User: A threonine in a loop of the target, a DNA binding domain protein, lies against two helices of a 63-residue minibinder. I have both sequences.

Target: MGKRWSNEEIKYLEDNWYHVTNKYIANKLKRTESSVSTKAYKIGLSTKMLYYSVYEVSLMLGVSKAKINRNINNGKLRAYKDRTLHKRFSIKEEDLKEWMISNQDVWDSRKLTVNFFSMKDEWFKAKVEKDKKKSIKKGEAYTVEEDKAIVYMYRHNYSADEIGKHIGRDKKSILNRLEKINYGIGVY

Starting binder: MSEKFKKEVEKAVKKIKELIEEEGIAPSRAQLKEFREFIKKYGRKNAKKIMQEVQRRMIKLFS

In silico complex, binder last:
């Protein structure tokens, strides 16, 4: 009776529910944790176990934190500022999944350590098959062993496509690497 | 892949299925829970490799 929730309190709860603890919200609003949880349930907010930090997303997807931050800052990935001392981004699982579906070129299914999707979803099945055709080493530095193999195969008249298939790199990457090797990056 | 690596992957797949099916933990949380345990035990780089292979096997099994 004396504990009515104002529109301002409800908005605060909605804005922060997925990003900070119940204890934090309760302290901020001068309410019990039970009151906060009950109100969240009543207005249709889901359980809190469905959000992630930029670090956790980076771990789960095998994508750099810098790339995740860029996608937050350019508006492609919805995130909320954590209101704790560190002001770190908090990403709702639902928003992460939507971003992954809409931005499939940003991640590689073979690099996932945590997965949200089923092979029963036709888009995901197609994504997995597309990723199998890509070089697994895309964006990785060349090793001395790779450079030696590239030079050897090139001198024995193998195409860049054949070299790429042999070492797990795409044709364009091999052509670019051959050019750098030819300009005196430690080879013939 | 070493025999120890293969055994850890097999254990992780089994444990993740148990967490989901028997304990009702959300699939993403079950996977992240196991990933964090591997980070503690083997460090970030090795844990990443284990979990990536877990994903490859789980995706293959449910194809």
């Amino acid at each position: 009776m004396g504990k009515r929730w104002s529109n301002e309190e409800i908005k605060y709860l909605e804005d922060n529910w997925y990003h900070v603890t119940n204890k934090y919200i309760a302290n901020k609003l001068k309410r019990t944790e039970s009151s906060v949880s009950t109100k969240a349930y009543k207005i249709g907010l889901s359980t809190k176990m469905l959000y992630y930090s930029v670090y956790e997303v980076s771990l789960m997807l095998g994508v750099s934190k810098a790339k995740i931050n860029r996608n937050i800052n350019n508006g492609k990935l919805r995130a909320y500022k954590d209101r704790t001392l560190h002001k770190r981004f908090s990403i709702k699982e639902e928003d992460l999944k939507e971003w992954m579906i809409s931005n499939q070129d940003v991640w590689d299914s073979r690099k996932l350590t945590v997965n949200f999707f089923s092979m029963k979803d036709e888009w995901f099945k197609a994504k997995v098959e597309k990723d199998k055709k890509k070089s697994i080493k895309k964006g990785e530095a060349y090793t001395v062993e790779e450079d030696k193999a590239i030079v050897y195969m090139y001198r024995h008249n193998y195409s860049a496509d054949e070299i790429g298939k042999h070492i797990g790199r795409d044709k364009k990457s091999i052509l670019n690497r051959l050019e750098k090797i030819n300009y005196g990056i430690g080879v013939y | 892949m070493s025999e120890k690596f293969k055994k850890e992957v097999e254990k992780a797949v089994k444990k993740i299925k148990e967490l989901i099916e028997e304990e009702g933990i959300a699939p993403s949380r079950a996977q992240l829970k196991e990933f964090r345990e591997f980070i503690k035990k083997y460090g970030r780089k090795n844990a990443k490799k284990i979990m990536q292979e877990v994903q490859r096997r789980m995706i293959k099994l449910f194809s």

How do they fit together?

Reply: That residue is the target's Thr113, touched by binder Phe35 from helix 2 and Met51 and Gln55 from helix 3. Binder helix 2 also lies along the target's Tyr52, Glu56, Leu59 and Met60. Every structure and outcome here is a computer prediction of binding, and none is measured.

User: Each mutant is made from the best design so far and compared with it. What happens with binder Phe35 to Gln plus Lys48 to Gln?

Reply: The pair comes out ahead in the prediction and becomes the best design so far. Phe35 only packs against the target's Leu59 and Thr113, whereas Gln35 also hydrogen-bonds to Thr113 and the Leu59 backbone. Binder residue 48 only grazes the target either way. An amide plausibly suits this partly polar spot, though neither swap is isolated.

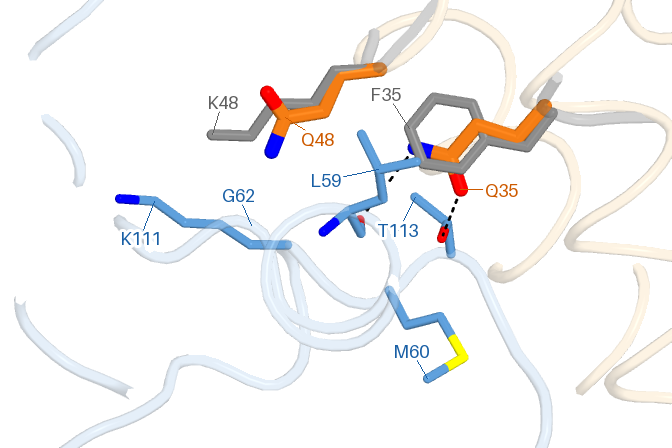
Phe35 to Gln and Lys48 to Gln near target Leu59, Lys111 and Thr113, with old side chains gray, new ones orange and target residues blue. The close-ups each come from a single predicted structure, whose polar contacts are dashed; the text follows the consensus of the predictions, so the two can differ.

User: And Glu23 to Val, with Gln35 back to Phe?

Reply: The predicted effect is negative. Binder Val23 settles against the target's Tyr24, which Glu23 only brushes, but Phe35 cannot make the glutamine's hydrogen bonds. Their loss may contribute, although the valine could share responsibility.

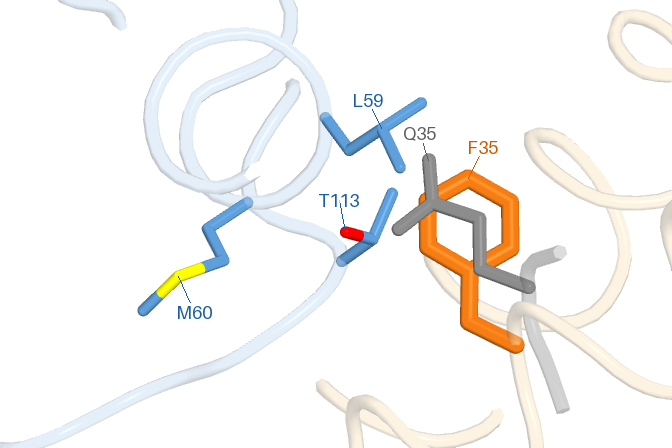
Gln35 to Phe beside target Leu59, Met60 and Thr113.

User: What about Leu32 to Ala with Gln55 to Pro?

Reply: This mutant comes out far behind in the prediction, with no reliable placement on the target. Binder Leu32 normally rests on the target's Tyr52, Glu56, Leu59 and Met60, while Gln55 lines the target loop from Leu112 to Asn115. Alanine would leave a gap and proline could disrupt helix 3, so either might be responsible.

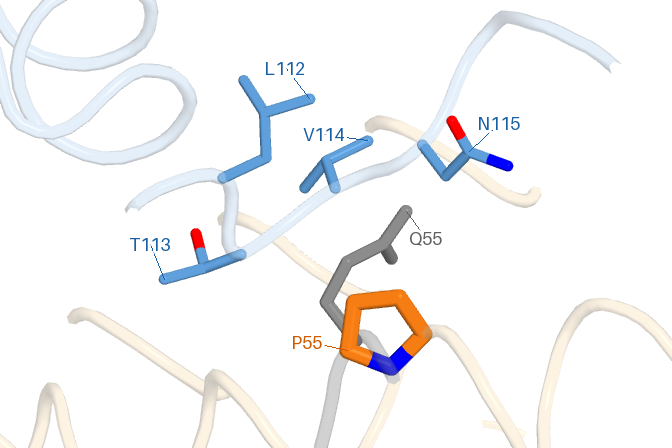
Gln55 to Pro by the target loop from Leu112 to Asn115.

User: Suppose Met51 and Ile59 both go to Glu?

Reply: That is predicted to impair binding severely. Binder Glu51 still touches the target's Thr113, but Glu59 scarcely reaches the target's Met119 and leaves Phe124, both of which Ile59 contacts. A charge probably suits that nonpolar patch poorly, though the swaps act together.

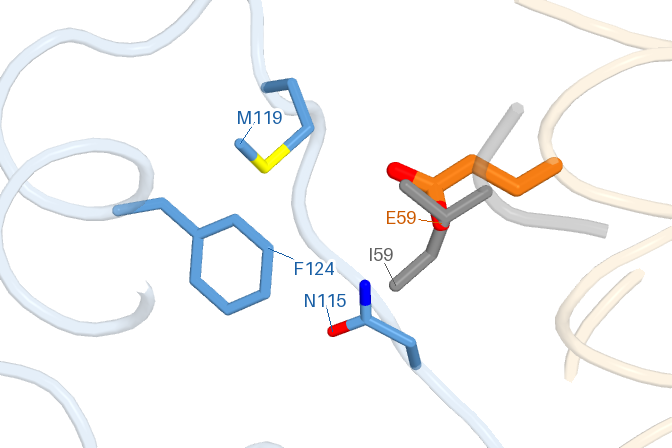
Ile59 to Glu near target Asn115, Met119 and Phe124.

User: How does Ile59 to Met fare alone?

Reply: It is predicted to improve binding and is carried forward. Binder Met59 covers the same target pair, Met119 and Phe124, and its flexible, unbranched chain may fit them more comfortably. Binder Gln31 and the backbone of Gln55 also gain hydrogen bonds to the target's Asn115, while Gln55 loses its bond to target Val114.

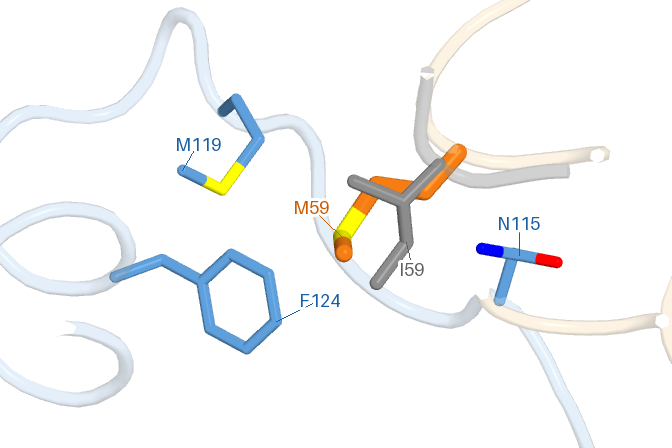
Ile59 to Met with target Asn115, Met119 and Phe124.

User: What do Gln48 to Leu and Met51 to Ile do?

Reply: Their predicted effect is strongly negative. Binder Leu48 loses the glutamine's light touch on the target, while Ile51 still meets target Thr113. Binder Arg44 lets go of the target's Ser58 and Leu59, and Gln52 loses its hydrogen bond to target Lys111. Branched isoleucine may seat helix 3 differently, but the leucine could matter too.

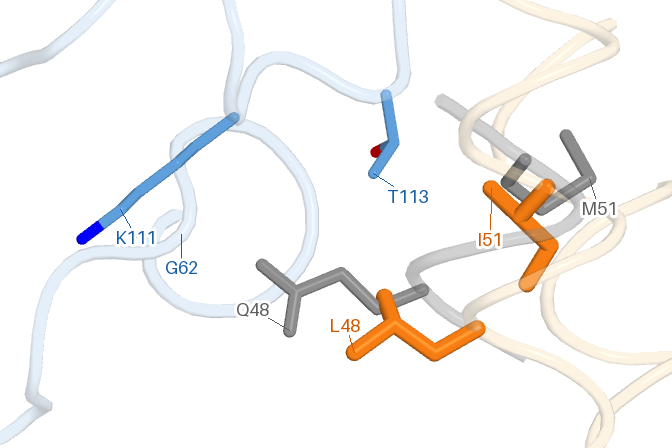
Met51 to Ile and Gln48 to Leu near target Gly62, Lys111 and Thr113.

User: And Glu23 to Leu together with Ala26 to Gly?

Reply: The mutant falls far behind in the prediction, and the binder shifts position. Its Leu23 now reaches the target's Lys120, and the Gly26 backbone bonds to target Glu93, but binder Ser28 loses its hydrogen bonds to the target's Tyr52 and Glu93. Glycine may loosen the loop leading into helix 2.

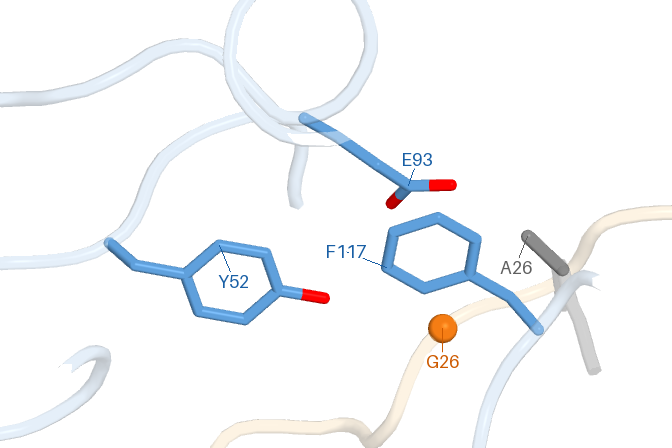
Ala26 to Gly near target Tyr52, Glu93 and Phe117.

User: What about Arg36 to Lys, Arg44 to Lys and Gln55 to Ala?

Reply: The predicted effect is positive, and all three swaps join the best design so far. Binder Lys36 preserves the salt bridge to target Glu56, and Lys44 stays on target Leu59 without the arginine's bond to Ser58. Binder Ala55 touches less of the target loop but keeps Thr113 and its own backbone bond to Asn115. A small, helix-friendly residue may sit more easily there, though these contacts don't clearly explain the gain.

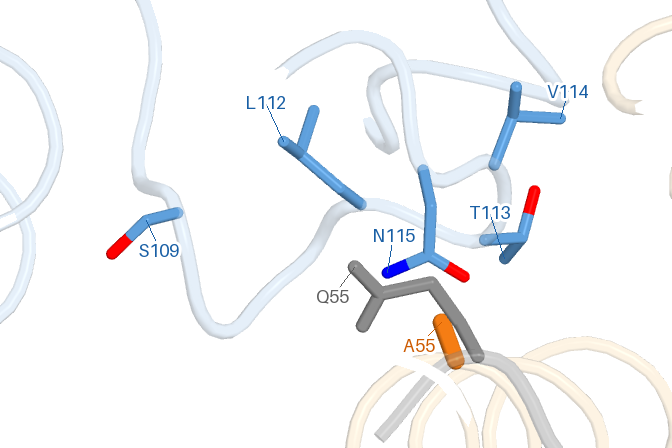
Gln55 to Ala facing target Leu112, Thr113, Val114 and Asn115.

User: How about Lys44 to Arg, Gln52 to Ala and Met59 to Leu?

Reply: The prediction is essentially unchanged, so the swaps are not kept. Binder Arg44 regains target Ser58, and the binder's new Leu59 still covers target Met119 and Phe124. Binder Ala52 gives up the bond to the target's Lys111 backbone, but binder Gln48 picks it up, perhaps compensating.

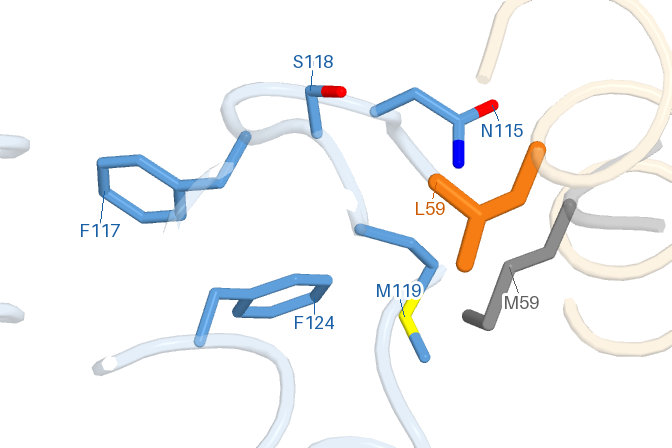
Met59 to Leu near target Asn115, Met119 and Phe124.

User: What happens with Glu23 to Ser and Gly24 to Val?

Reply: They are predicted to impair binding greatly. Binder Ser23 has no lasting contact, and although Val24 leans on the target's Tyr24, the backbone of binder Glu22 loses its bond to that tyrosine. Glycine permits backbone angles that valine resists, so the binder's loop may be strained.

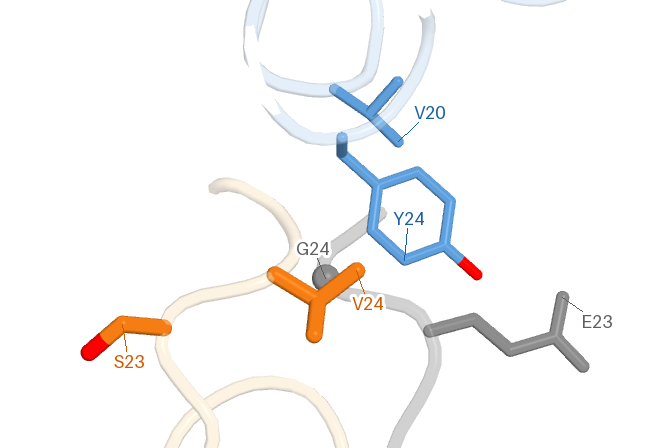
Gly24 to Val and Glu23 to Ser beside target Val20 and Tyr24.

User: And Ala55 to Gly by itself?

Reply: It comes out behind in the prediction. Binder Gly55 keeps the backbone bond to target Asn115 but no longer presses on Thr113, as both alanine and glutamine do. Losing that contact, along with glycine's weaker preference for helices, probably accounts for the drop.

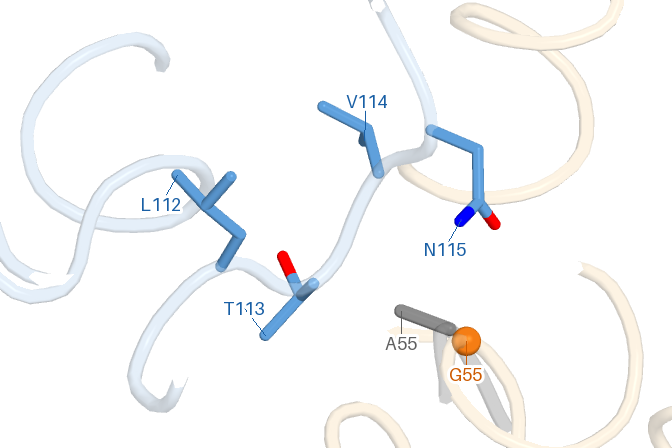
Ala55 to Gly along the target loop from Leu112 to Asn115.

User: What of Glu23 to Val, Gln35 to Leu and Ile39 to Glu?

Reply: The predicted effect is about neutral, and the best design so far stands. Binder Val23 only skims the target, and Glu39 touches target Leu59 as the isoleucine does. Binder Leu35 fits against the target's Leu59 and Thr113 without hydrogen bonds. Those bonds therefore seem dispensable here, and phenylalanine's bulk may be its real drawback.

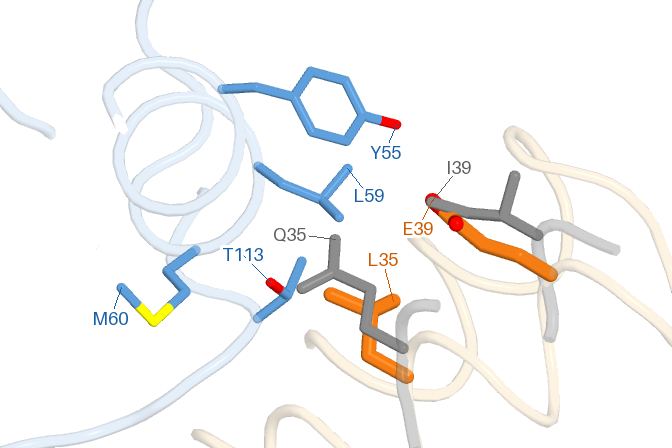
Gln35 to Leu and Ile39 to Glu around target Tyr55, Leu59 and Thr113.

User: Does Lys44 to Leu change anything?

Reply: It comes out level in the prediction and is not adopted. Binder Leu44 hardly reaches target Leu59, where the lysine rests, suggesting that neither this contact nor the positive charge contributes much.

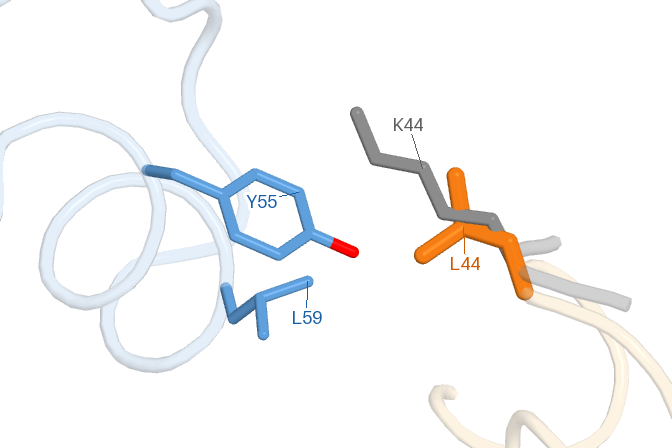
Lys44 to Leu near target Tyr55 and Leu59.

User: What about Glu22 to Asp with Leu32 to Tyr?

Reply: This pair is predicted to impair binding. Binder Asp22 lacks Glu22's backbone bond to target Tyr24. Binder Tyr32 gains a hydrogen bond to the target's Glu56 and stays on Met60, but gives up Tyr52 and Leu59, and binder Gln35 also leaves Leu59. The ring may be too large, though its effect is not isolated.

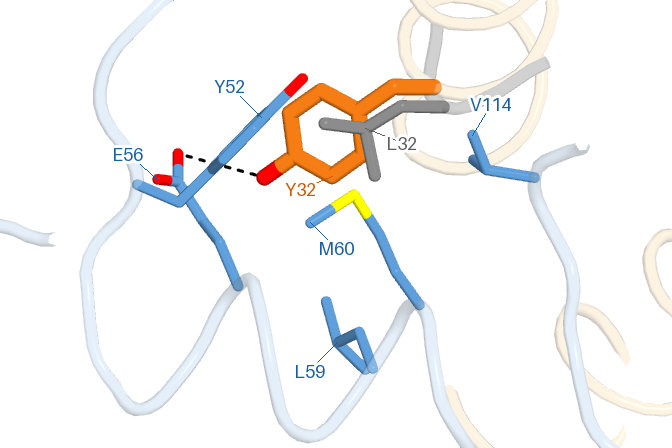
Leu32 to Tyr among target Tyr52, Glu56, Leu59 and Met60.

User: And Glu23 to Leu on its own?

Reply: The prediction barely moves, so glutamate stays. Either binder residue merely brushes the target's Val20 and Tyr24. This points toward Gly26 as the problem in the earlier pairing, although that mutant has a different parent.

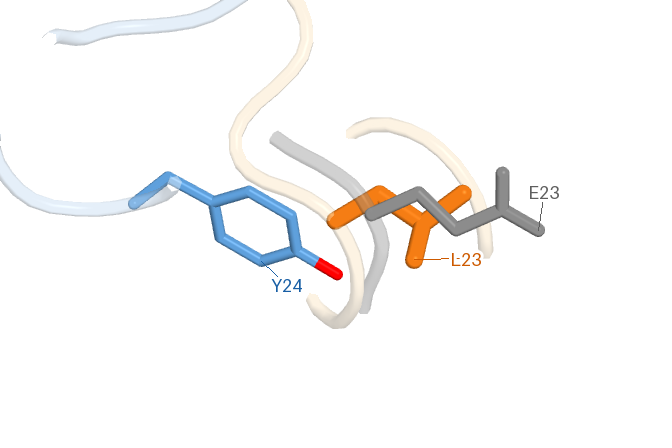
Glu23 to Leu beside target Tyr24.

User: How do Ile20 to Lys, Glu23 to Val and Met51 to Ile fare?

Reply: The predicted effect is heavily negative, and no dependable bound arrangement emerges. Binder Ile20 has no regular target contact, so lysine might disturb the binder's own fold. Binder Met51, which lies on target Thr113, is another suspect: every mutant replacing it falls far behind, though always with other swaps.

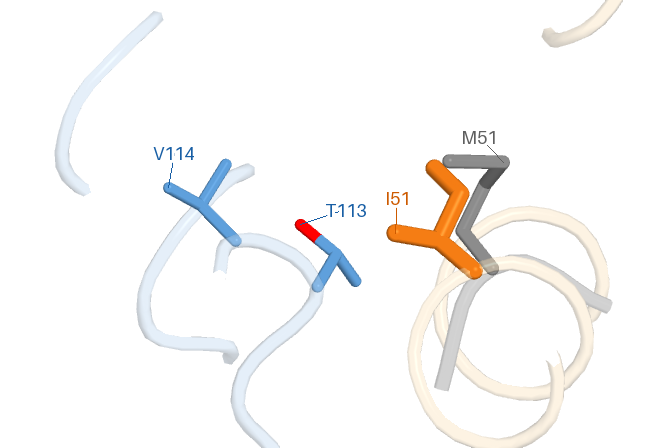
Met51 to Ile, laid onto the earlier design's pose, near target Thr113 and Val114.

User: What does Gln52 to Glu do?

Reply: It leaves predicted binding about the same and is not kept. Binder Glu52 lies against the target's Arg110 and Lys111 without forming a salt bridge. Its side chain cannot donate the glutamine's hydrogen bond to the Lys111 backbone, which binder Gln48 again supplies.

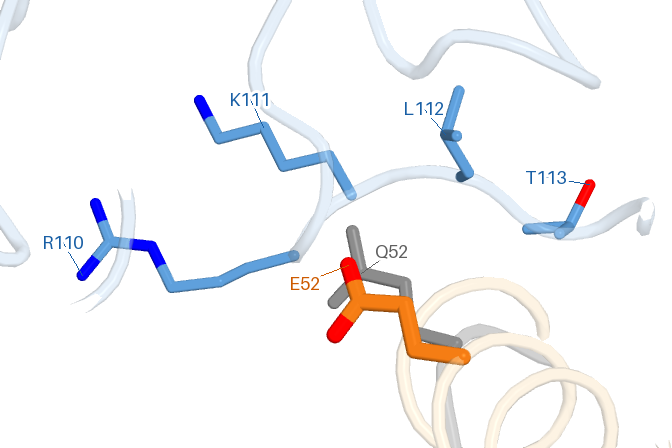
Gln52 to Glu next to target Arg110, Lys111, Leu112 and Thr113.

User: And Glu21 to Leu?

Reply: That is neutral in the prediction, so it is left out. Binder Leu21 loses the glutamate's faint contact with target Tyr24, and binder Glu22 loses its backbone bond there, suggesting this edge matters little.

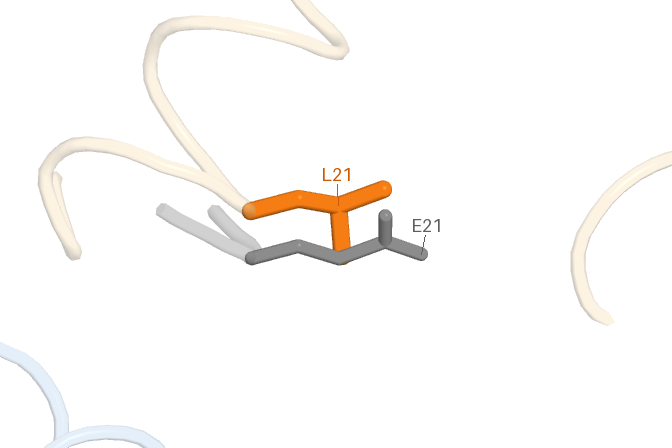
Glu21 to Leu, with no target residue near enough to be drawn.

User: Which design is best overall?

Reply: The one combining Phe35 to Gln, Arg36 to Lys, Arg44 to Lys, Lys48 to Gln, Gln55 to Ala and Ile59 to Met. It comes out far ahead of the start in the prediction, with a confidently modelled interface.

Final binder: MSEKFKKEVEKAVKKIKELIEEEGIAPSRAQLKEQKEFIKKYGKKNAQKIMQEVARRMMKLFS

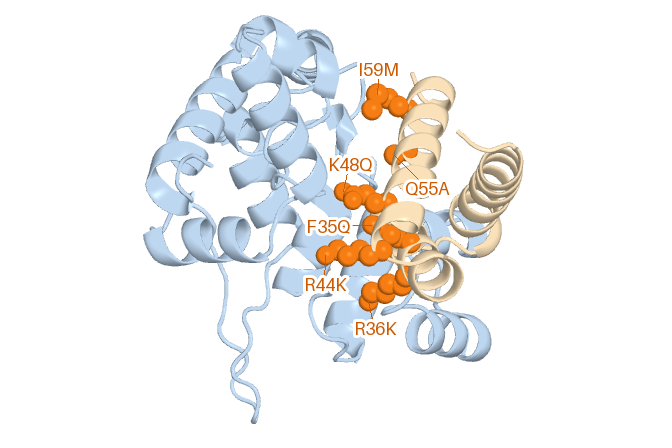
The whole final complex, with the target pale blue, the binder pale orange and side chains that differ from the start as orange spheres.

User: So what does this target want from a binder?

Reply: The predictions favor close packing on two surfaces, edged with polar contacts. On the target's patch of Tyr52, Glu56, Leu59 and Met60, they favor leucine at binder position 32. Beside it, binder Ser28 bonds to target Tyr52 and Glu93, and a positive residue at 36 pairs with Glu56, though neither role is tested alone. Binder position 35 spans the target's Leu59 and Thr113 and appears to prefer glutamine or leucine over phenylalanine.

Along the target's Thr113 loop, they favor binder Met51 and Ala55, with Gln31 bonding to target Asn115. The target's Met119 and Phe124 call for a nonpolar side chain at binder position 59, where methionine outperforms isoleucine. Binder positions 21, 23, 44 and 52 tolerate some variation.

The predictions argue against glycine at binder position 55. Less certainly, because the swaps come in combination, they disfavor proline there, a charge at 20 or 59, alanine or tyrosine at 32, and replacing Met51 or the loop residues Gly24 and Ala26.